# Designing a minibinder against a clan AA aspartic protease

The target is a clan AA aspartic protease from the TACK group.

Target sequence: MPVRVRVKIKSLKGFKVGETIETNSLLNTGYIGTSPEIIIPIKLAENLGLWPPPNDIVESVYDTAGGPIRFYTIKHGSTIQLVEEDTESGELPVDVVISPIEREVLLSDFVIGELGIIILNAYKGLWKLNNDPQEKIRYSKSPELW

Starting binder: QDDDDDDDDEYERFLMPFLQQMMSNPVHARRLQELLRRNPDASSEDDLYEALRQFFRDLLAHIRPVEDRPPPSQ

Here is the predicted structure of the unmutated complex.
């Protein structure tokens, strides 16, 4: 069962540097990387001024069990913050992977960890922040599609 | 409103090259073809796109970044 959290994404590149959008995002566990990444839909990329892509877009190559797969990526294309009613995280610069298929924002394991997110029960949608009081429980948000 | 239609066409145009990339790999092609065959009774495009999203999320859950490359010409 997926867990979703609310985030604020601020564009660092492209046609709308500084543009900020809040959206619910999916904690996409199991994706292991050496840098922070998020995956965003094309429509969100357009709203952030990241589509059409800026000149410094790259094609990131990922190994899979079936062989390599390639995605268009904007290195340090945005910052991301966790946003909750009672707190916000700092801004984390992230690579922005643009998906032709996804309709919601997906966060990699690296981003989940850097935002201080602890998943308590993925099936029930329960999570907390690393610095929450011991008994604090937060609940998954609903999907937000683009 | 033509811009909205152009956005949908652009989304599909971006999706098609991505699917062609998948079809060029025999393992991905077989998995994708099997997924498409299993949805002949799902006459809804939404059901097909949801299956494709799950397929790619499963790929992403077990991948490792290897390298970055310049974008392809075009």
């Amino acid at each position: 069962m997926p867990v979703r959290v609310r985030v604020k994404i601020k564009s660092l590149k492209g046609f709308k540097v500084g543009e900020t959008i809040e959206t619910n995002s999916l904690l996409n566990t199991g994706y292991i990387g050496t840098s922070p990444e998020i995956i965003i839909p094309i429509k969100l990329a357009e709203n952030l001024g990241l589509w059409p892509p800026p000149n410094d877009i790259v094609e990131s190559v990922y190994d899979t069990a079936g062989g390599p797969i390639r995605f268009y990526t904007i290195k340090h294309g945005s910052t991301i913050q966790l946003v909750e009613e009672d707190t916000e995280s700092g801004e984390l610069p992230v690579d922005v992977v643009i998906s032709p298929i996804e309709r919601e924002v997906l966060l990699s394991d690296f981003v989940i960890g850097e935002l201080g997110i602890i998943i308590l029960n993925a099936y029930k949608g329960l999570w907390k922040l690393n610095n929450d009081p011991q008994e604090k429980i937060r609940y998954s948000k609903s999907p937000e599609l683009w | 409103q033509d811009d909205d239609d152009d956005d949908d066409d652009e989304y599909e145009r971006f999706l098609m090259p991505f699917l062609q990339q998948m079809m060029s790999n025999p393992v991905h092609a077989r998995r994708l073809q099997e997924l498409l065959r299993r949805n002949p009774d799902a006459s809804s495009e939404d059901d097909l796109y949801e299956a494709l999203r799950q397929f790619f999320r499963d790929l992403l859950a077990h991948i490792r970044p290897v390298e970055d490359r310049p974008p392809p010409s075009q």

All structures and effects described here are computed predictions, assessed at the binding interface rather than measured.

## F14Y/D68E

Q: Binder F14, in helix 1, nestles among target I42, W51, Y72, I98 and P100. Strand residue D68 touches target V58 and pairs with K75. What does F14Y/D68E do?

A: The variant ranks about level with the parent sequence and is not kept. Y14 hydrogen-bonds to the target backbone at Y72 and I98, and E68 preserves the salt bridge. The substitutions may be neutral or may cancel.

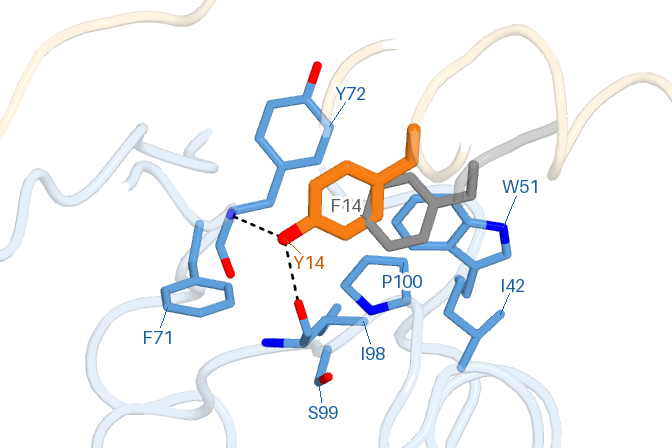
F14Y beside target W51, Y72 and I98, with the old side chain gray, the new one orange and target residues blue. Each close-up shows one of several predicted models, with close polar atoms joined by dashes; a bond that most other predictions lack is treated as absent in the text.

## H28Y/R53N/E67L

Q: Binder H28, in helix 2, hydrogen-bonds to target T64. R53, in helix 3, lies against target I101–R103, while strand residue E67 has no steady partner. How does H28Y/R53N/E67L fare?

A: It underperforms in silico and is dropped. No reliable pose emerges, so the cause is unclear.

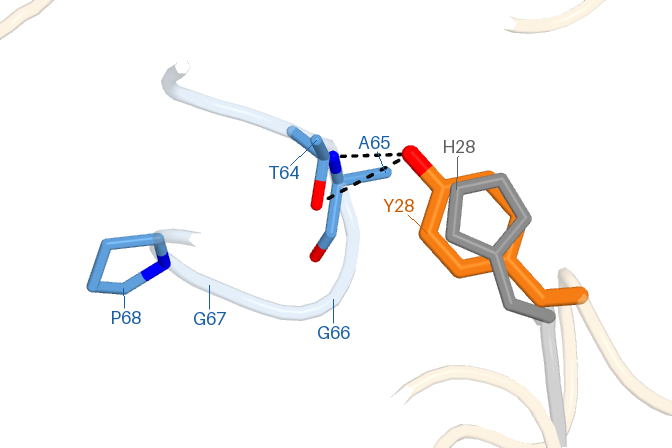
H28Y beside the target's T64–P68 loop.

## R57E/L59W

Q: In binder helix 3, R57 forms salt bridges with target E102 and E104, and L59 touches target T64 and I69. What follows from R57E/L59W?

A: The variant ranks worse and is discarded. Its placement is uncertain, though charge repulsion or tryptophan's bulk could be responsible.

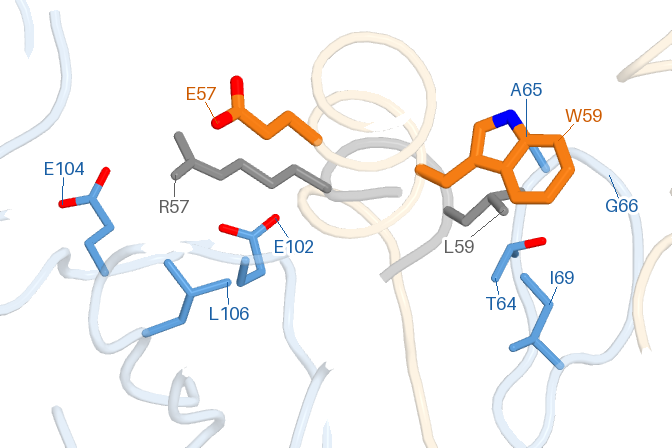
R57E/L59W near target T64, I69, E102 and E104.

## F14Y/P65K

Q: Binder F14 occupies its hydrophobic pocket, and strand residue P65 rests on target G33 and Y62. What about F14Y/P65K?

A: This is expected to be a stronger binder and becomes the parent sequence. Y14 again adds backbone hydrogen bonds. K65 forms a salt bridge with target E37 and a backbone hydrogen bond with I32, plausibly helped by the amide hydrogen that proline lacks. Neither substitution is tested alone.

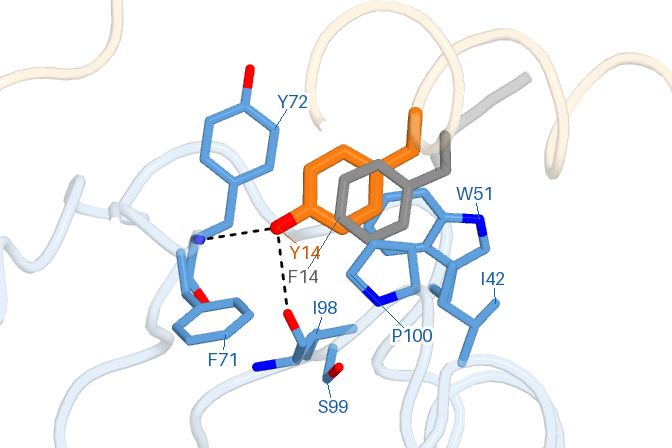
F14Y among target I42, W51, Y72, I98 and P100.

## D3L/D7S

Q: Binder D3 and D7, early in helix 1, have no lasting target contact. Does D3L/D7S matter?

A: The ranking barely moves, and the parent sequence stays. Neither new residue engages the target, which probably explains the tie.

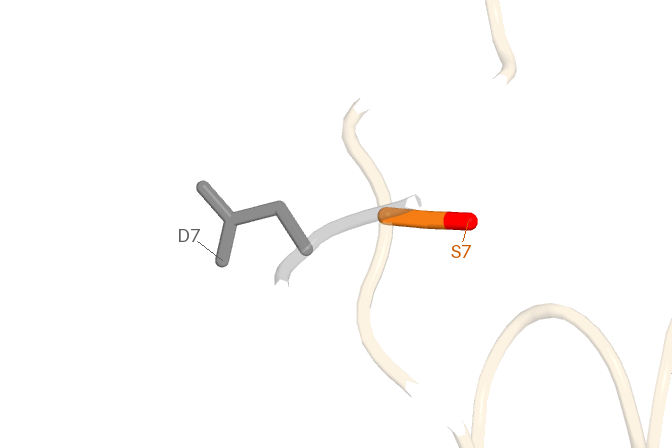
D7S, with no target residue near enough to show.

## E10Y/L59I

Q: Binder E10, in helix 1, sits near the like charge of target E46, and L59 touches target T64. What does E10Y/L59I bring?

A: Predicted binding is similar, so neither substitution is kept. Y10 removes the charge but finds no partner, while I59 reproduces leucine's contact.

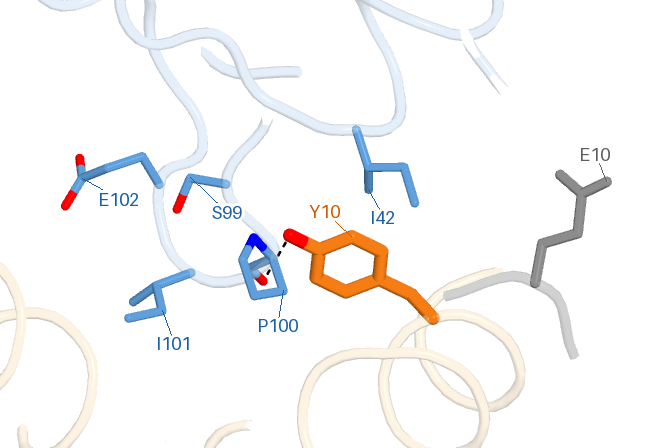
E10Y near target I42 and S99–E102, with the old binder overlaid on the new pose.

## L59M/V66K

Q: Binder L59 touches target T64. Strand residue V66 pairs backbones with target V61 and touches Y62 and D63. How does L59M/V66K compare?

A: It ties in silico and is set aside. M59 additionally reaches target G66, and K66 keeps the pairing while adding a salt bridge to target D63. Binder Q21 loses a hydrogen bond, perhaps offsetting these gains.

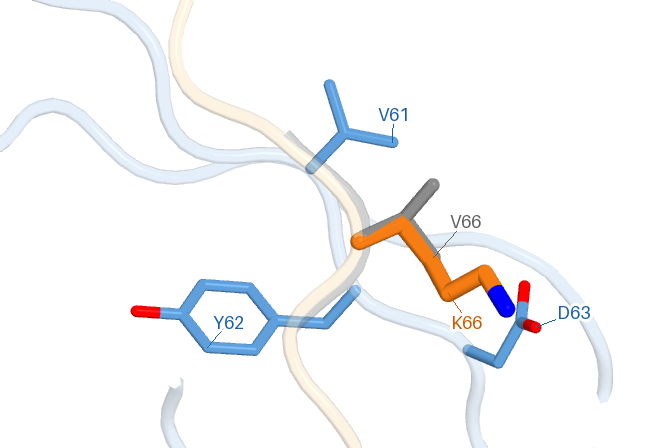
V66K beside target V61, Y62 and D63.

## L19I/I63A

Q: Binder L19, in helix 1, has no steady contact. Strand residue I63 pairs backbones with target G30 and I32 and touches Y31, Y62 and T64. What happens with L19I/I63A?

A: The variant ranks much the same and is not adopted. I19 stays unengaged, and A63 only grazes the target. The contacts do not explain why this loss costs so little.

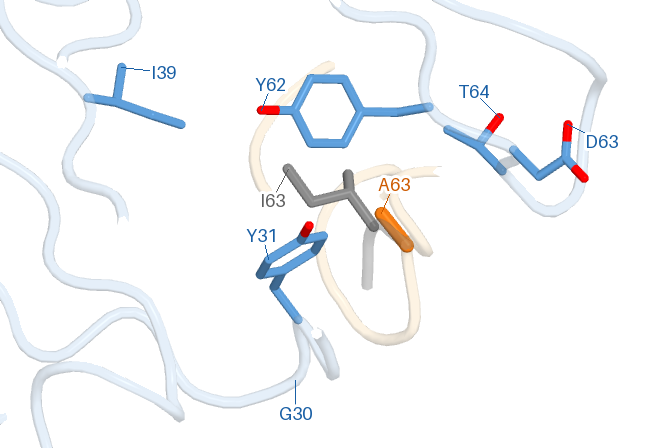
I63A near target G30, Y31, Y62 and T64.

## Q1N/E10Y/P71V

Q: Binder Q1 has no steady partner, E10 lies near target E46, and P71, in the tail loop, touches target I57. What does Q1N/E10Y/P71V change?

A: By the model, binding is about as likely, and the parent sequence stands. N1 and Y10 make no stable contacts. V71 adds target V58 and Y72, but neighboring binder residues lose E59, possibly an even trade.

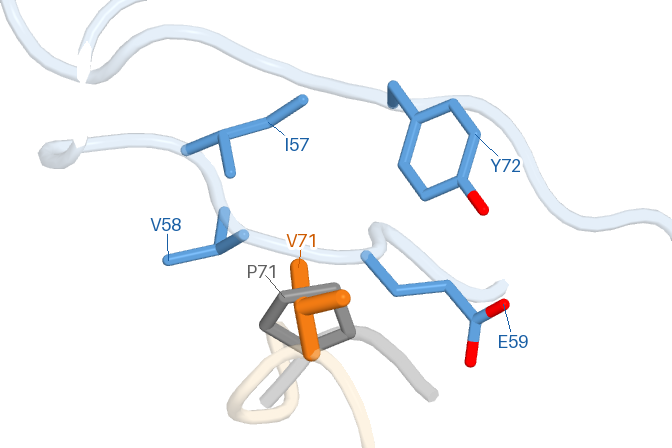
P71V beside target I57, V58 and Y72.

## E67H/D68Y

Q: Binder E67 now pairs backbones with target V61. D68 touches target V58, hydrogen-bonds to S60 and forms a salt bridge with K75. How does E67H/D68Y perform?

A: It is expected to be a weaker binder and is rejected. H67 loses the pairing, and Y68 rests on target V58 and K75 without either polar bond. Together they probably loosen the strand.

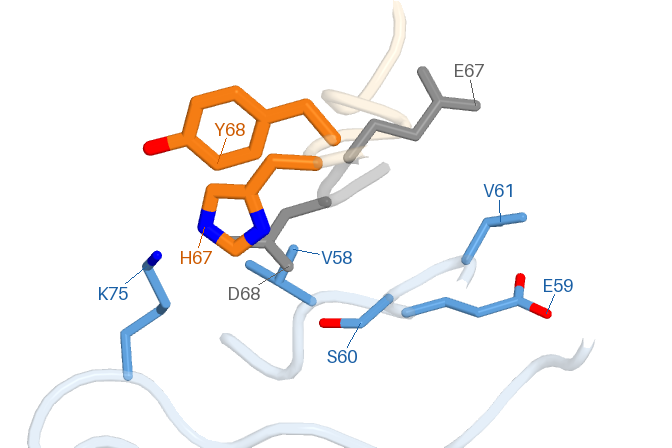
E67H/D68Y along target V58–V61 and K75.

## Y11W/P17D

Q: In binder helix 1, Y11 touches target I42 and hydrogen-bonds to the P100 backbone, while P17 has no steady contact. What is the effect of Y11W/P17D?

A: The variant outperforms the parent sequence in silico and replaces it. W11 keeps target I42 but loses the hydrogen bond, and D17 stays unengaged. Contacts do not explain the gain, although removing proline might steady the helix.

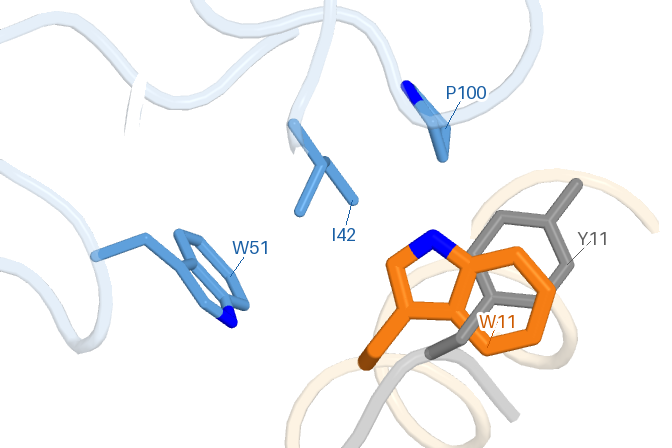
Y11W near target I42, W51 and P100.

## D3L/D7S/F56S

Q: Binder D3 remains free, D7 now touches target P52, and F56, in helix 3, rests on target I101. Where does D3L/D7S/F56S rank?

A: It ranks far better and becomes the parent sequence. L3 stays free, S7 hydrogen-bonds to target E46, and S56 keeps target I101 while hydrogen-bonding to E102. Small hydroxyl side chains seem to suit these acidic neighbors. The earlier D3L/D7S tie points toward F56S, but that parent sequence differed, so credit remains shared.

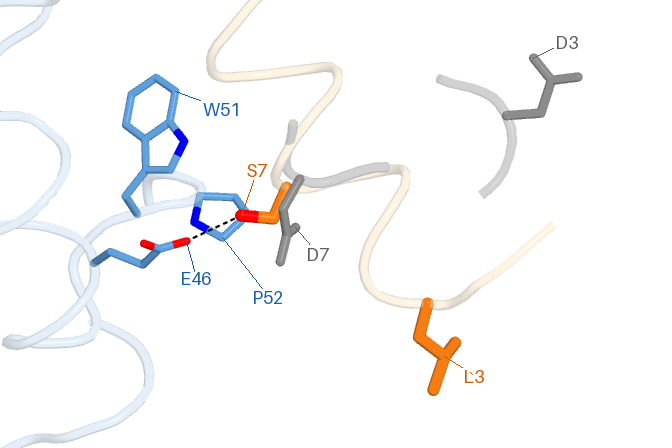
D3L/D7S, with target E46, W51 and P52.

## E10Y/D68E

Q: Binder E10 now touches target W51, while D68 engages target V58, S60 and K75. What results from E10Y/D68E?

A: By the model, it is far less likely to bind, and it is dropped. Y10 spreads across target W51–P53. E68 keeps target K75 but loses V58 and S60, suggesting that glutamate is too long here. Both substitutions appeared in earlier ties, so the cost may depend on the parent sequence.

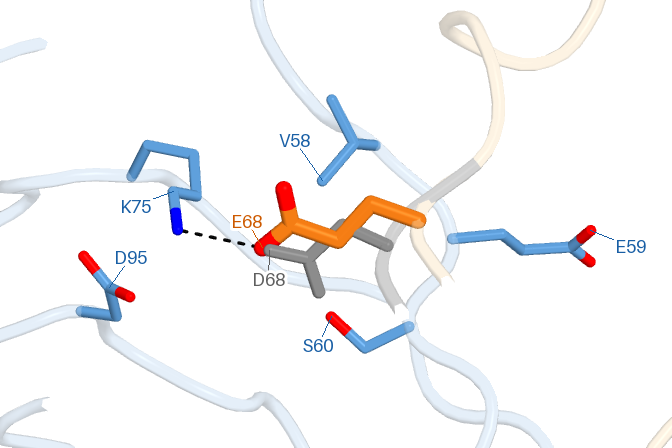
D68E near target V58, S60, K75 and D95.

## L59I/P71V

Q: Binder L59 touches target T64 and I69, and P71 touches target I57. How does L59I/P71V do?

A: No clear difference is predicted, and the parent sequence remains. I59 gives up target T64, while V71 adds target V58 and Y72. Both positions appear to tolerate modest hydrophobic swaps.

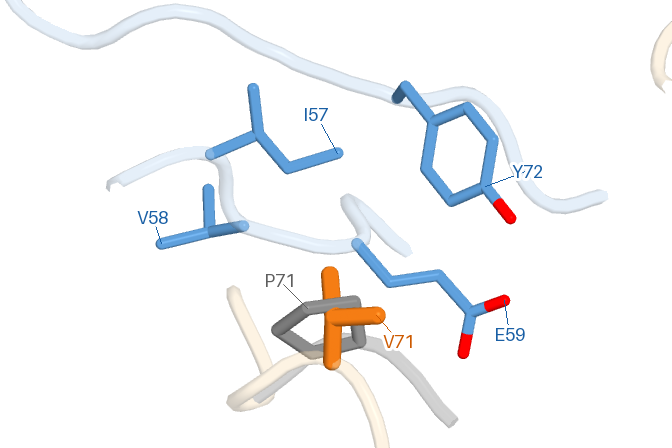
P71V alongside target I57, V58 and Y72.

## V66K/D68E

Q: Binder V66 pairs backbones with target V61, and D68 bonds with target S60 and K75. What does V66K/D68E yield?

A: It is expected to be a much weaker binder and is discarded. The pose shifts: K66 only brushes target D63, and E68 moves to target T34. Losing both strand attachments probably explains the drop.

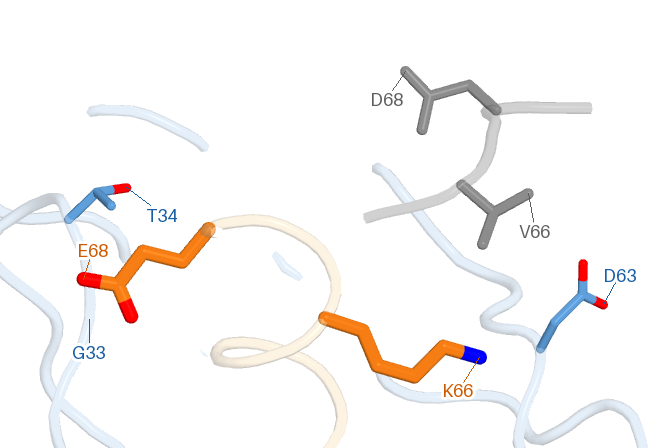
V66K/D68E near target G33, T34 and D63, with the old binder overlaid on the new pose.

## V66K/P71V

Q: Binder V66 lies along target V61–D63, and P71 touches target I57. What about V66K/P71V?

A: The variant ranks level and is not kept. K66 retains the backbone pairing and forms a salt bridge with target D63, while V71 adds target V58. Lysine therefore seems tolerable, implicating D68E, alone or in combination, in the preceding drop.

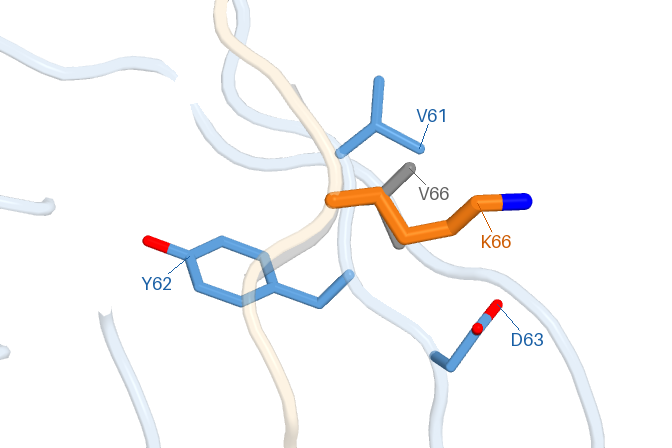
V66K against target V61, Y62 and D63.

## What the target favors

The best design carries D3L/D7S/Y11W/F14Y/P17D/F56S/P65K. It ranks far better than the start and has a confidently predicted interface.

Final binder: QDLDDDSDDEWERYLMDFLQQMMSNPVHARRLQELLRRNPDASSEDDLYEALRQFSRDLLAHIRKVEDRPPPSQ

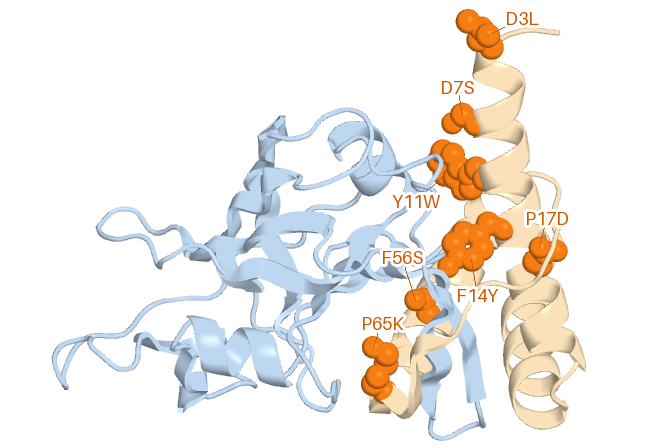
The final complex, with the target pale blue, the binder pale orange and substituted side chains as orange spheres.

The predictions favor aromatic side chains on binder helix 1. W11 covers target I42, F18 meets target F71, P100 and I101, and Y14 fills its pocket while hydrogen-bonding to the target backbone. The best design places small polar serines at binder positions 7 and 56, facing target E46 and E102, and aliphatic residues at 59 and 60, against target I69 and I39.

Binder residues 63–69 form a strand that pairs with the target backbone. Here the model favors lysine at 65, facing target E37, and the short aspartate at 68, linking target S60 and K75. Binder positions 59, 66 and 71 accept some variation without predicted gain.

The predictions argue against replacing binder D68 or disturbing the strand pairing. They also disfavor H28Y/R53N/E67L and R57E/L59W, although the individual culprits remain unknown.